# Nanobody swaps against a bacterial M24 family metallopeptidase

The target is a bacterial M24 family metallopeptidase.

Target sequence: MSITTQDELAGMQRAGRVVADALAAMREAVVPGATPADIEAVGADILRRHGARAAPVVVYDAPCAAFISVNDAVVHGLPTRTRLRAGDLVKIDVTPQLDGFIADGAITVPVEPSTSRGRRLAQSAERALAS

Starting nanobody, numbered sequentially along the chain: QVQLQESGGGLVQPGGSLRLSCAASGDVSSILIVGWYRQSPGKQRELVATINTAAIRTHVYSVKGRFTISRENAKNAWYLQMNSLKPEDTGVYYCHAGLRYDRESWGQGTQVTVSS

Here is the predicted structure of the unmutated complex.
């Protein structure tokens, strides 16, 4: 493998690492009571730490770090009272650009609890927030 | 022991589209990453796009929005969808597999020619 090819592969690996790190961190933020804006902020912080930029998609006042949908509805962190609930299905798609490369990846995360006890606790927390 | 076979190249006008295919056979479970490389006349082979086992995709910025790498697990196949083709995209396109233990495999290449 030539040195130019090694440099290109290394650059692509760095861009792919940004995606992997962002998705891992955002996955952990998918919890009952969180908002899509909370999840986007986690992704934006990861991109910033890598010196990466989001693909140029402008969503009210700031570039969007991620494309997020909840139960197939696209959401962008507008000030809403919608909070994630146990059983919601969250799709996250990130597209950072770094060092002349663009990377993308996506995950689909169900909002837990993963146990019957955890599900009851999540439902109780959601009812408290709604009141 | 991974064999790669490219197909889908050809002659196309500027602005046209092609879909390259890469079919893998042999010890396909050893594949960790697949990439498309291209080589223009008189130039070194350059990396265009990769996709790994987690389906994280990477493209060189110059093909952003025009090329998309993808995989079809059921067929042990990978694709490079090339849209809005330009004369500078002309070259031989090679499928490459990065394997376990730093091994690799190359396809034979498929010619893409973009000209009036």
């Amino acid at each position: 493998m030539s040195i130019t090819t090694q440099d290109e592969l290394a650059g692509m690996q760095r861009a792919g690492r940004v995606v992997a790190d962002a998705l891992a961190a955002m996955r952990e933020a998918v919890v009952p009571g969180a908002t899509p804006a909370d999840i986007e902020a986690v992704g934006a912080d990861i991109l910033r730490r890598h010196g990466a930029r989001a693909a140029p998609v402008v969503v009210y006042d700031a570039p969007c770090a991620a494309f997020i949908s909840v139960n197939d509805a696209v959401v962008h962190g507008l000030p809403t009272r919608t909070r994630l609930r146990a059983g919601d299905l969250v799709k996250i798609d990130v597209t950072p650009q770094l060092d002349g490369f663009i990377a993308d990846g996506a995950i689909t995360v169900p909002v837990e609890p993963s146990t019957s006890r955890g599900r009851r606790l999540a439902q109780s927390a959601e009812r408290a927030l709604a009141s | 022991q991974v064999q790669l076979q490219e197909s889908g190249g050809g002659l196309v006008q500027p602005g046209g589209s092609l879909r390259l295919s890469c079919a893998a056979s042999g010890d396909v479970s050893s594949i960790l990453i697949v990439g498309w490389y291209r080589q223009s006349p008189g130039k070194q082979r350059e990396l265009v796009a990769t996709i790994n086992t987690a389906a994280i995709r990477t493209h060189v910025y110059s093909v952003k929005g025009r090329f998309t790498i993808s995989r079809e697990n059921a067929k042990n196949a990978w694709y490079l969808q090339m849209n809005s083709l330009k004369p500078e995209d002309t070259g031989v396109y090679y499928c490459h597999a990065g394997l376990r233990y730093d091994r690799e495999s190359w396809g034979q290449g498929t010619q893409v020619t973009v000209s009036s």

All structures and binding outcomes here are computed predictions, and none has been measured.

## 1. I56->Y/T58->A

The CDR2 swaps I56->Y/T58->A sharply decrease predicted affinity relative to the starting design. Originally, binder I56 rests against target helix residues V19 and A20, while T58 contacts target M12 and strand residue A103. The variant cannot be placed reliably. Tyrosine may crowd the helix and alanine may leave a gap, but their effects cannot be separated.

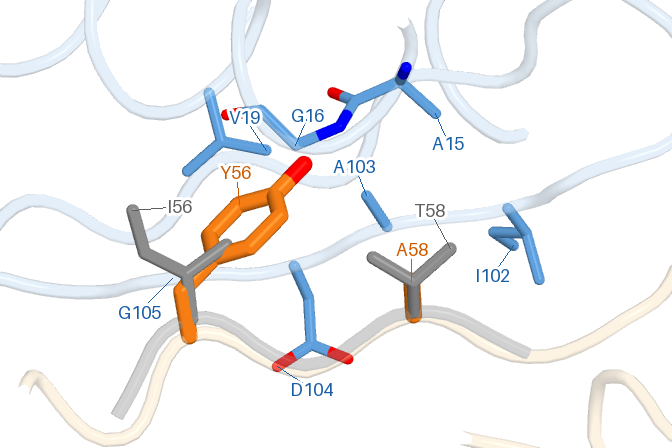
I56->Y/T58->A overlaid on the earlier pose, with old side chains in gray, new ones in orange and target residues, including V19 and A103, in blue. The close-ups each come from a single predicted structure, whose polar contacts are dashed; a bond that most other predictions lack is treated as absent in the text.

## 2. R100->T

R100->T, in CDR3, leaves predicted affinity essentially unchanged. Neither side chain makes lasting contact with the target, which probably explains why the positive charge is dispensable. The swap is not kept.

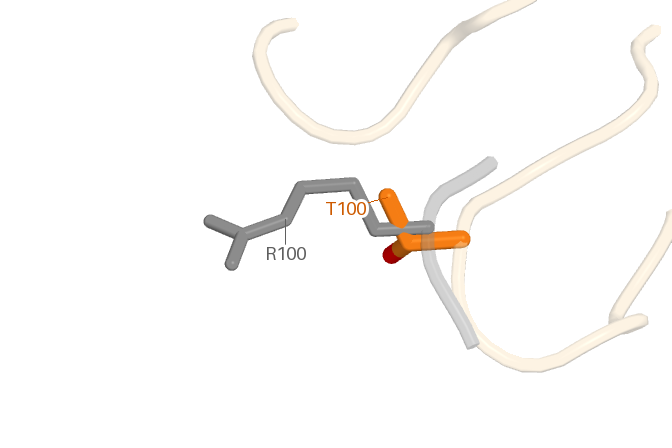
R100->T, with no target residue close enough to draw.

## 3. I56->R

I56->R is expected to reduce affinity greatly. Isoleucine offers a compact hydrocarbon surface to target V19 and A20, whereas the arginine variant has no dependable binding pose. A long, charged side chain probably suits this nonpolar stretch of helix poorly.

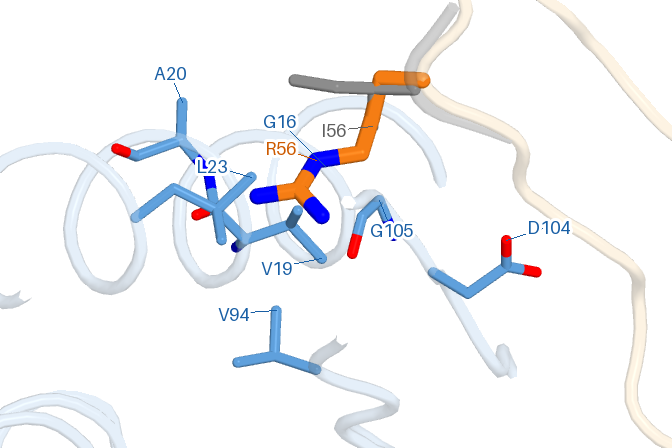
I56->R overlaid on the earlier pose, near target G16, V19 and A20.

## 4. A55->V/R57->T

With A55->V/R57->T in CDR2, predicted affinity decreases steeply. Binder A55 only grazes target D104, but R57 lies against it, forming both a salt bridge and a backbone-to-backbone hydrogen bond. The variant's placement is uncertain. Threonine cannot supply the salt bridge, making it the likelier cause, although valine may contribute.

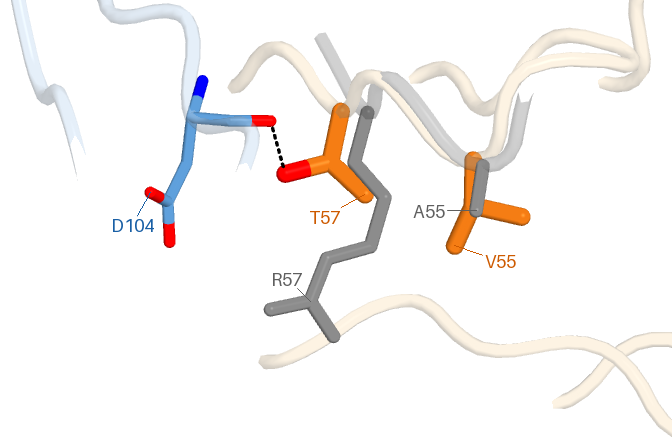
A55->V/R57->T beside target D104.

## 5. R57->F/E104->R

R57->F/E104->R also brings a large decrease in predicted affinity. Phenylalanine has no charge to pair with target D104, and the binder's own E104, in CDR3, only brushes target M1 before the swap. No reliable complex emerges. The lost salt bridge is a plausible explanation, but the CDR3 charge reversal cannot be excluded. The starting design remains the best design so far.

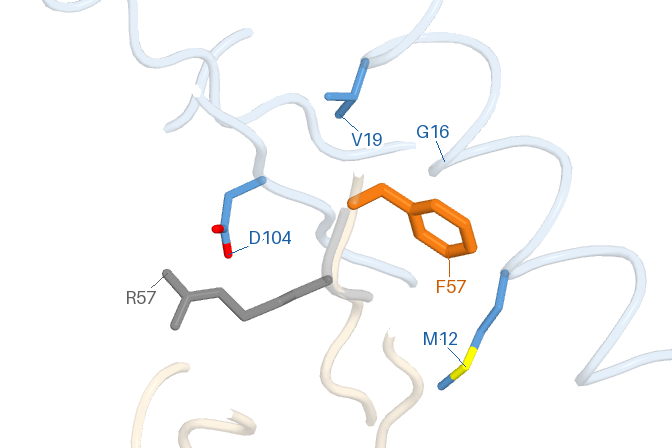
R57->F overlaid on the earlier pose, with target M12, V19 and D104.

## 6. G98->L

Predicted affinity increases with G98->L in CDR3. Glycine has no persistent target contact, while leucine just reaches target helix residues L9 and Q13. Elsewhere, binder I33 now rests against target Q13, and binder E104 hydrogen-bonds to the backbone of target M1. Since leucine's own contact is light, it may act partly by settling the neighboring loops. This variant becomes the best design so far.

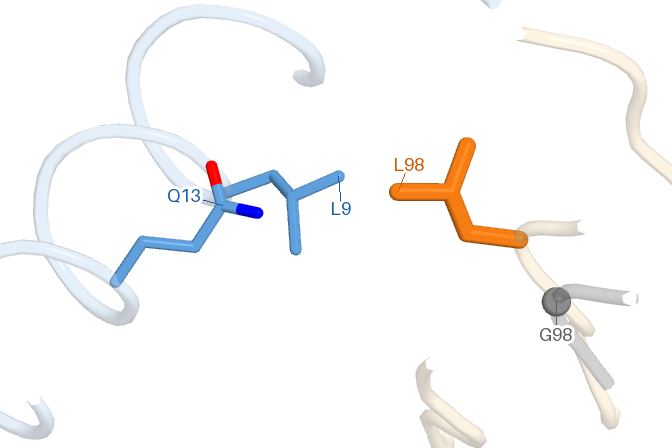
G98->L near target L9 and Q13.

## 7. R57->K

R57->K, made alone, is expected to reduce affinity severely. Arginine's salt bridge and backbone pairing with target D104 give way to a complex with no well-defined pose. Lysine preserves the positive charge, so charge alone appears insufficient. Arginine's longer reach and flat guanidinium group, which can engage both oxygens of a carboxylate, probably matter too.

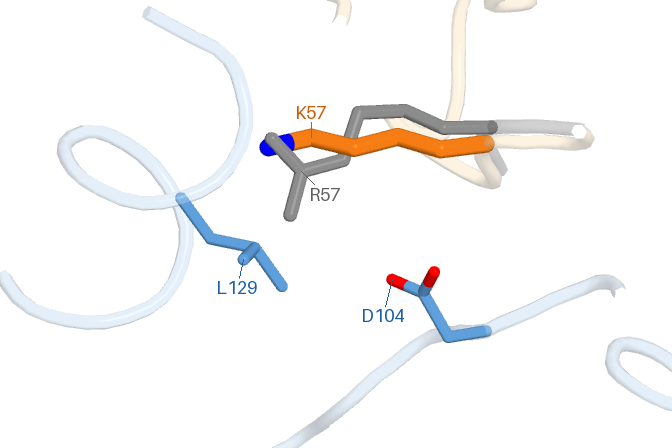
R57->K with target D104 and L129.

## 8. H96->N/E104->S

The CDR3 pair H96->N/E104->S is expected to enhance affinity. Both original residues lie against target M1, with binder E104 also hydrogen-bonding to its backbone, and neither smaller replacement keeps a stable target contact. Meanwhile, binder V60 comes to rest on target F101. Releasing the target's N-terminus may let the nanobody sit better against the strand, but the contacts do not establish this or single out either swap. Both are carried forward alongside L98.

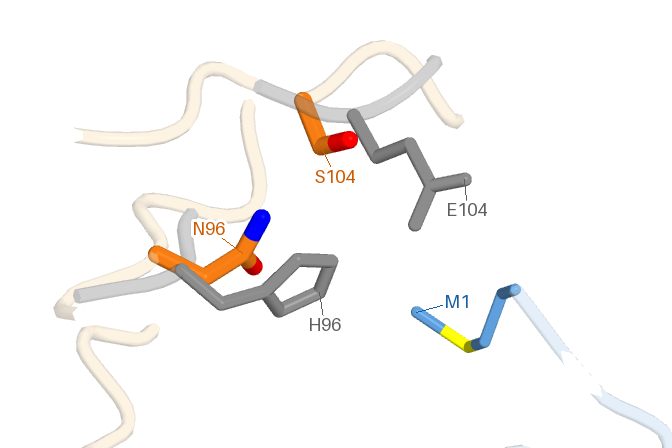
H96->N/E104->S near target M1.

## 9. T50->I/T58->V

T50->I/T58->V, in CDR2, increases predicted affinity. Binder position 50 retains target M12 and now also reaches target L9. Position 58 retains target M12 and A103 and adds F101, while binder V60 loses its contact with that phenylalanine.

Both swaps replace threonine's hydroxyl with hydrocarbon while preserving its branched shape, which likely suits the hydrophobic surface where the target's helix meets its strand. The gain belongs to the pair, and both join the best design so far.

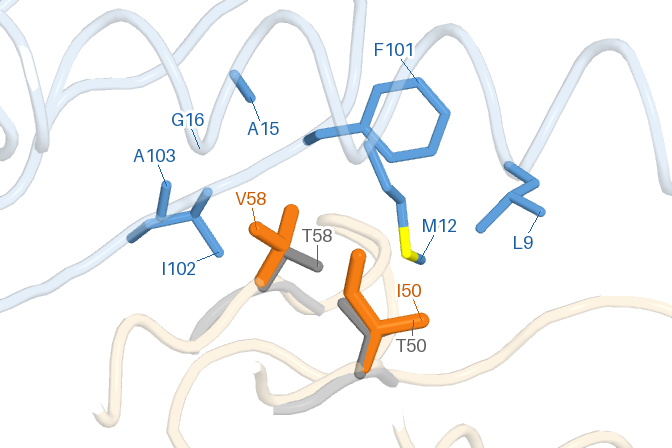
T50->I/T58->V with target L9, M12, F101 and A103.

## 10. I33->D/R57->L

A large loss of predicted affinity follows I33->D/R57->L. Beforehand, I33 in CDR1 leans on target Q13 and binder R57 pairs with target D104. Afterward, the binding mode is unresolved. Leucine cannot form the salt bridge, and aspartate puts a charge where a nonpolar side chain meets the helix, so either could be responsible.

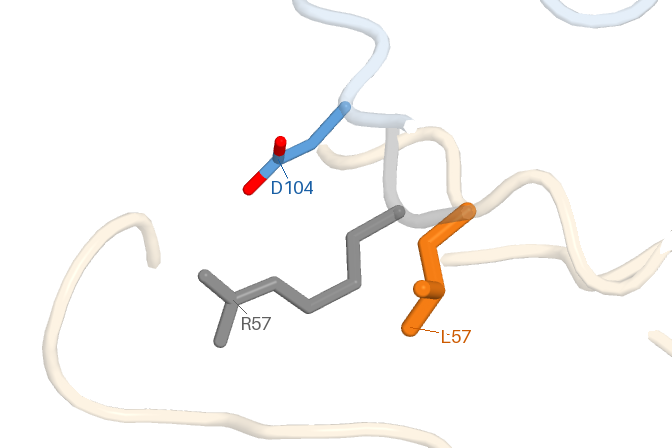
R57->L beside target D104.

## 11. T53->I

T53->I has no appreciable effect on predicted affinity. Although it lies in CDR2, this position has no sustained target contact with either side chain, so the added hydrocarbon apparently finds nothing to bury against. T53 stays.

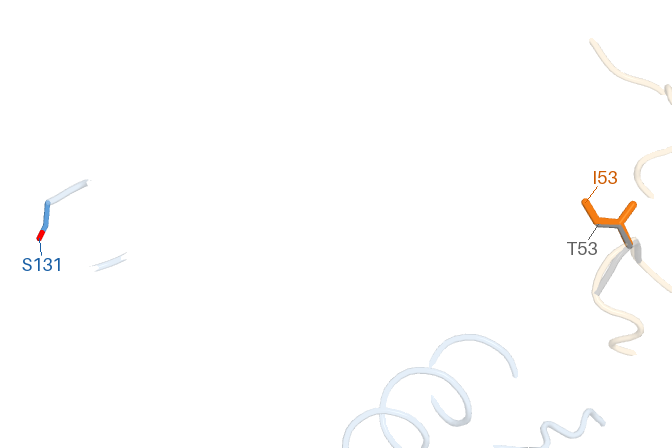
T53->I with target S131.

## 12. R57->H/H59->R

Predicted affinity decreases drastically with R57->H/H59->R. These CDR2 residues originally hydrogen-bond, backbone to backbone, with target D104 and I102, respectively, like one strand alongside another. Exchanging their side chains leaves no trustworthy pose. Histidine is shorter and mostly neutral, and an arginine moved along the chain probably cannot restore the salt bridge, though neither swap is isolated here.

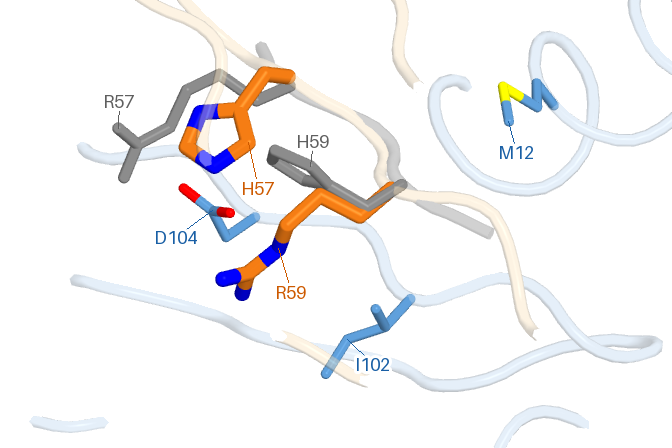
R57->H/H59->R overlaid on the earlier pose, with target M12, I102 and D104.

## 13. V58->Y

V58->Y is expected to reduce affinity by a wide margin. Valine nestles among target M12, F101 and A103, whereas the tyrosine variant cannot be positioned with confidence. The space between helix and strand is probably too small for an aromatic ring.

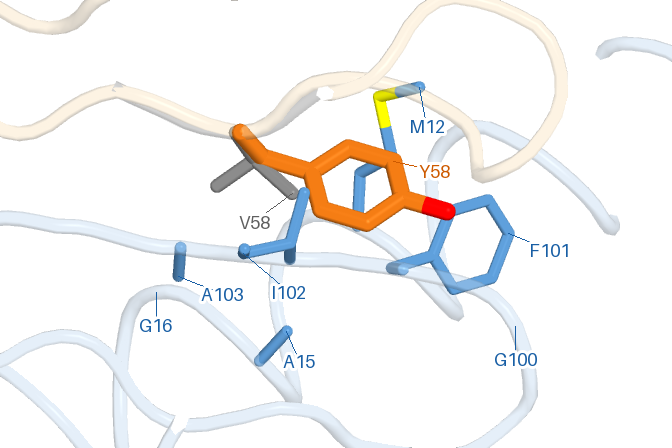
V58->Y overlaid on the earlier pose, among target M12, F101 and A103.

## 14. A55->H

Predicted affinity holds about level with A55->H. Histidine, like alanine, only skims target D104, suggesting that this CDR2 position sits at the rim of the interface with room to spare. The swap is not adopted.

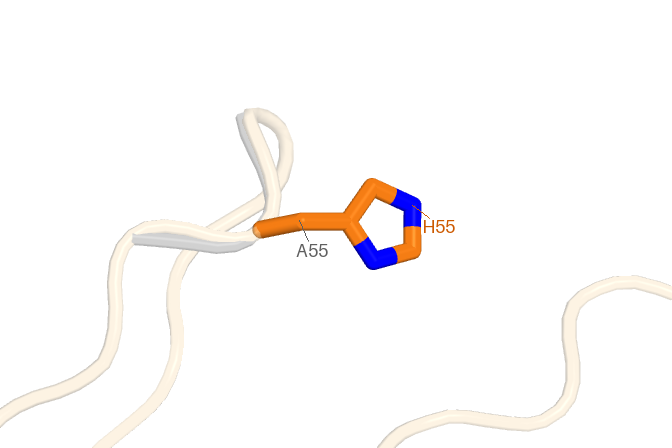
A55->H, with no target residue near enough to show.

## 15. I50->L/I56->W

I50->L/I56->W strongly decreases predicted affinity. Leucine keeps isoleucine's contacts with target L9 and M12. At binder position 56, tryptophan retains target G16 and V19 but trades A20 for Q13.

The surrounding interface shifts as well. Binder V58 gains target A15, and binder V60 gains target M12 and F101. In the framework, L47 loses its backbone hydrogen bond to target E8, Y61 no longer rests on target G100, and E46 moves away from the like-charged target E8. The bulky tryptophan may push the nanobody out of register, outweighing the new contacts, but leucine could share the responsibility.

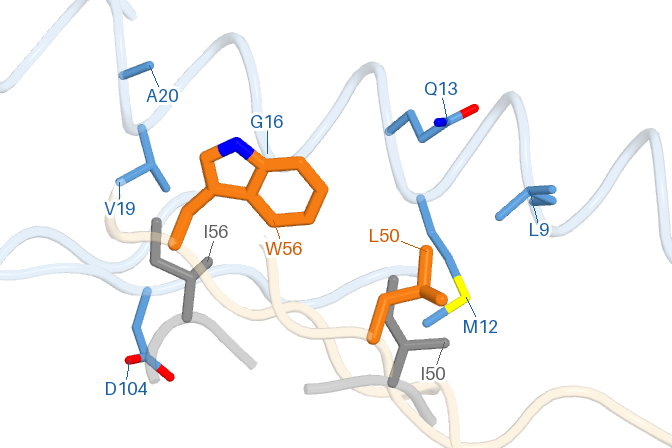
I50->L/I56->W along target L9, M12, Q13, G16, V19 and A20.

## 16. V58->W

With V58->W, the decrease in predicted affinity is again large. Valine's fit against target M12, F101 and A103 is replaced by an ill-defined complex. Together with the tyrosine result, this suggests a size limit that extra hydrophobic surface cannot overcome.

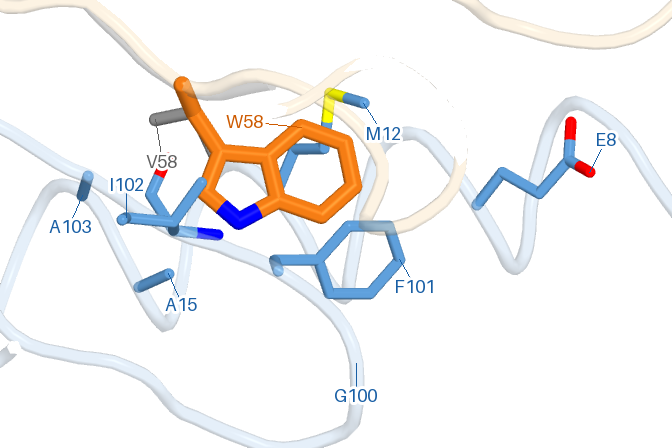
V58->W overlaid on the earlier pose, near target M12, A15, F101 and A103.

## 17. A55->Q

A55->Q is expected to leave affinity much as it is. Glutamine keeps the faint contact with target D104 and adds an equally faint one with target G105. As with histidine, the larger polar side chain seems to be accommodated without adding anything useful, and A55 is retained.

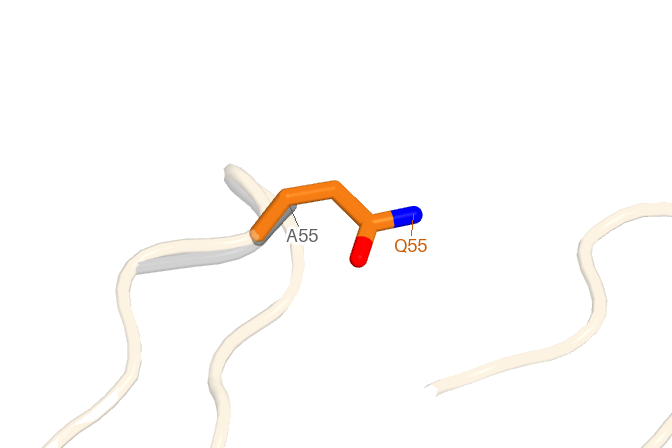
A55->Q, with no target residue within drawing range.

## 18. I50->R/R57->L

I50->R/R57->L is expected to reduce affinity substantially. The original isoleucine covers target L9 and M12, and the original arginine pairs with target D104, but the variant has no credible pose. Each swap looks chemically mismatched, with a charge facing a hydrophobic patch and a hydrocarbon facing a carboxylate. Their separate costs are unknown.

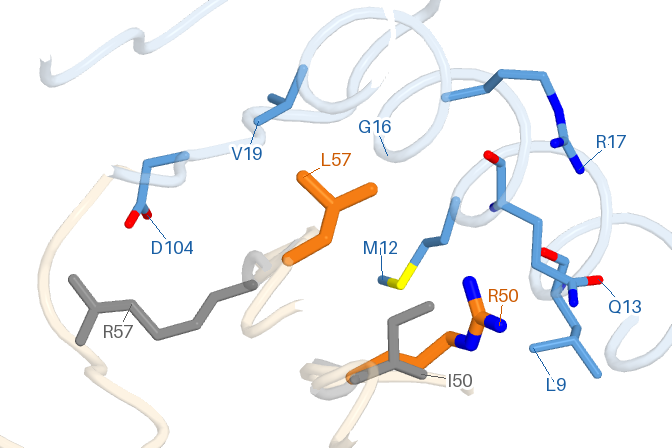
I50->R/R57->L overlaid on the earlier pose, with target L9, M12 and D104.

## The resulting design and what the target favors

The best design overall comes from step 9 and carries T50->I/T58->V/H96->N/G98->L/E104->S. Its interface is modelled with confidence, and its predicted affinity is far higher than that of the starting design.

Final sequence: QVQLQESGGGLVQPGGSLRLSCAASGDVSSILIVGWYRQSPGKQRELVAIINTAAIRVHVYSVKGRFTISRENAKNAWYLQMNSLKPEDTGVYYCNALLRYDRSSWGQGTQVTVSS

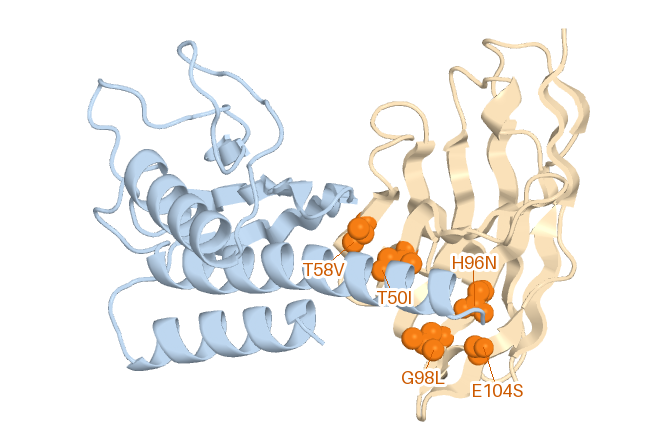
The whole final complex, with the target in pale blue, the binder in pale orange and side chains that differ from the start as orange spheres.

The predictions favor an interface centered on CDR2, spanning the target's helix and adjacent strand. Compact, branched, nonpolar side chains suit binder positions 50, 56 and 58: isoleucine against target L9 and M12, isoleucine against target G16, V19 and A20, and valine among target M12, F101 and A103. Position 57 favors arginine opposite target D104, where even lysine is no substitute.

Binder R57, H59 and Y61 pair through their backbones with target D104, I102 and G100. Binder I33 and framework residues Y37, L47 and K64 add contact with target Q13, T5, E8/L9/M12 and I102, respectively, although their individual contributions are not established. In CDR3, the predictions favor leucine over glycine at position 98 and the smaller N96/S104 pair, with no apparent need to hold target M1. The swaps tried singly at binder positions 53, 55 and 100 make little difference.

The clearest changes to avoid are replacing R57, putting arginine at position 56 and putting a large aromatic at position 58. Aromatics at 56 and arginine at 50 also look unfavorable, though they appear only in combination with other swaps.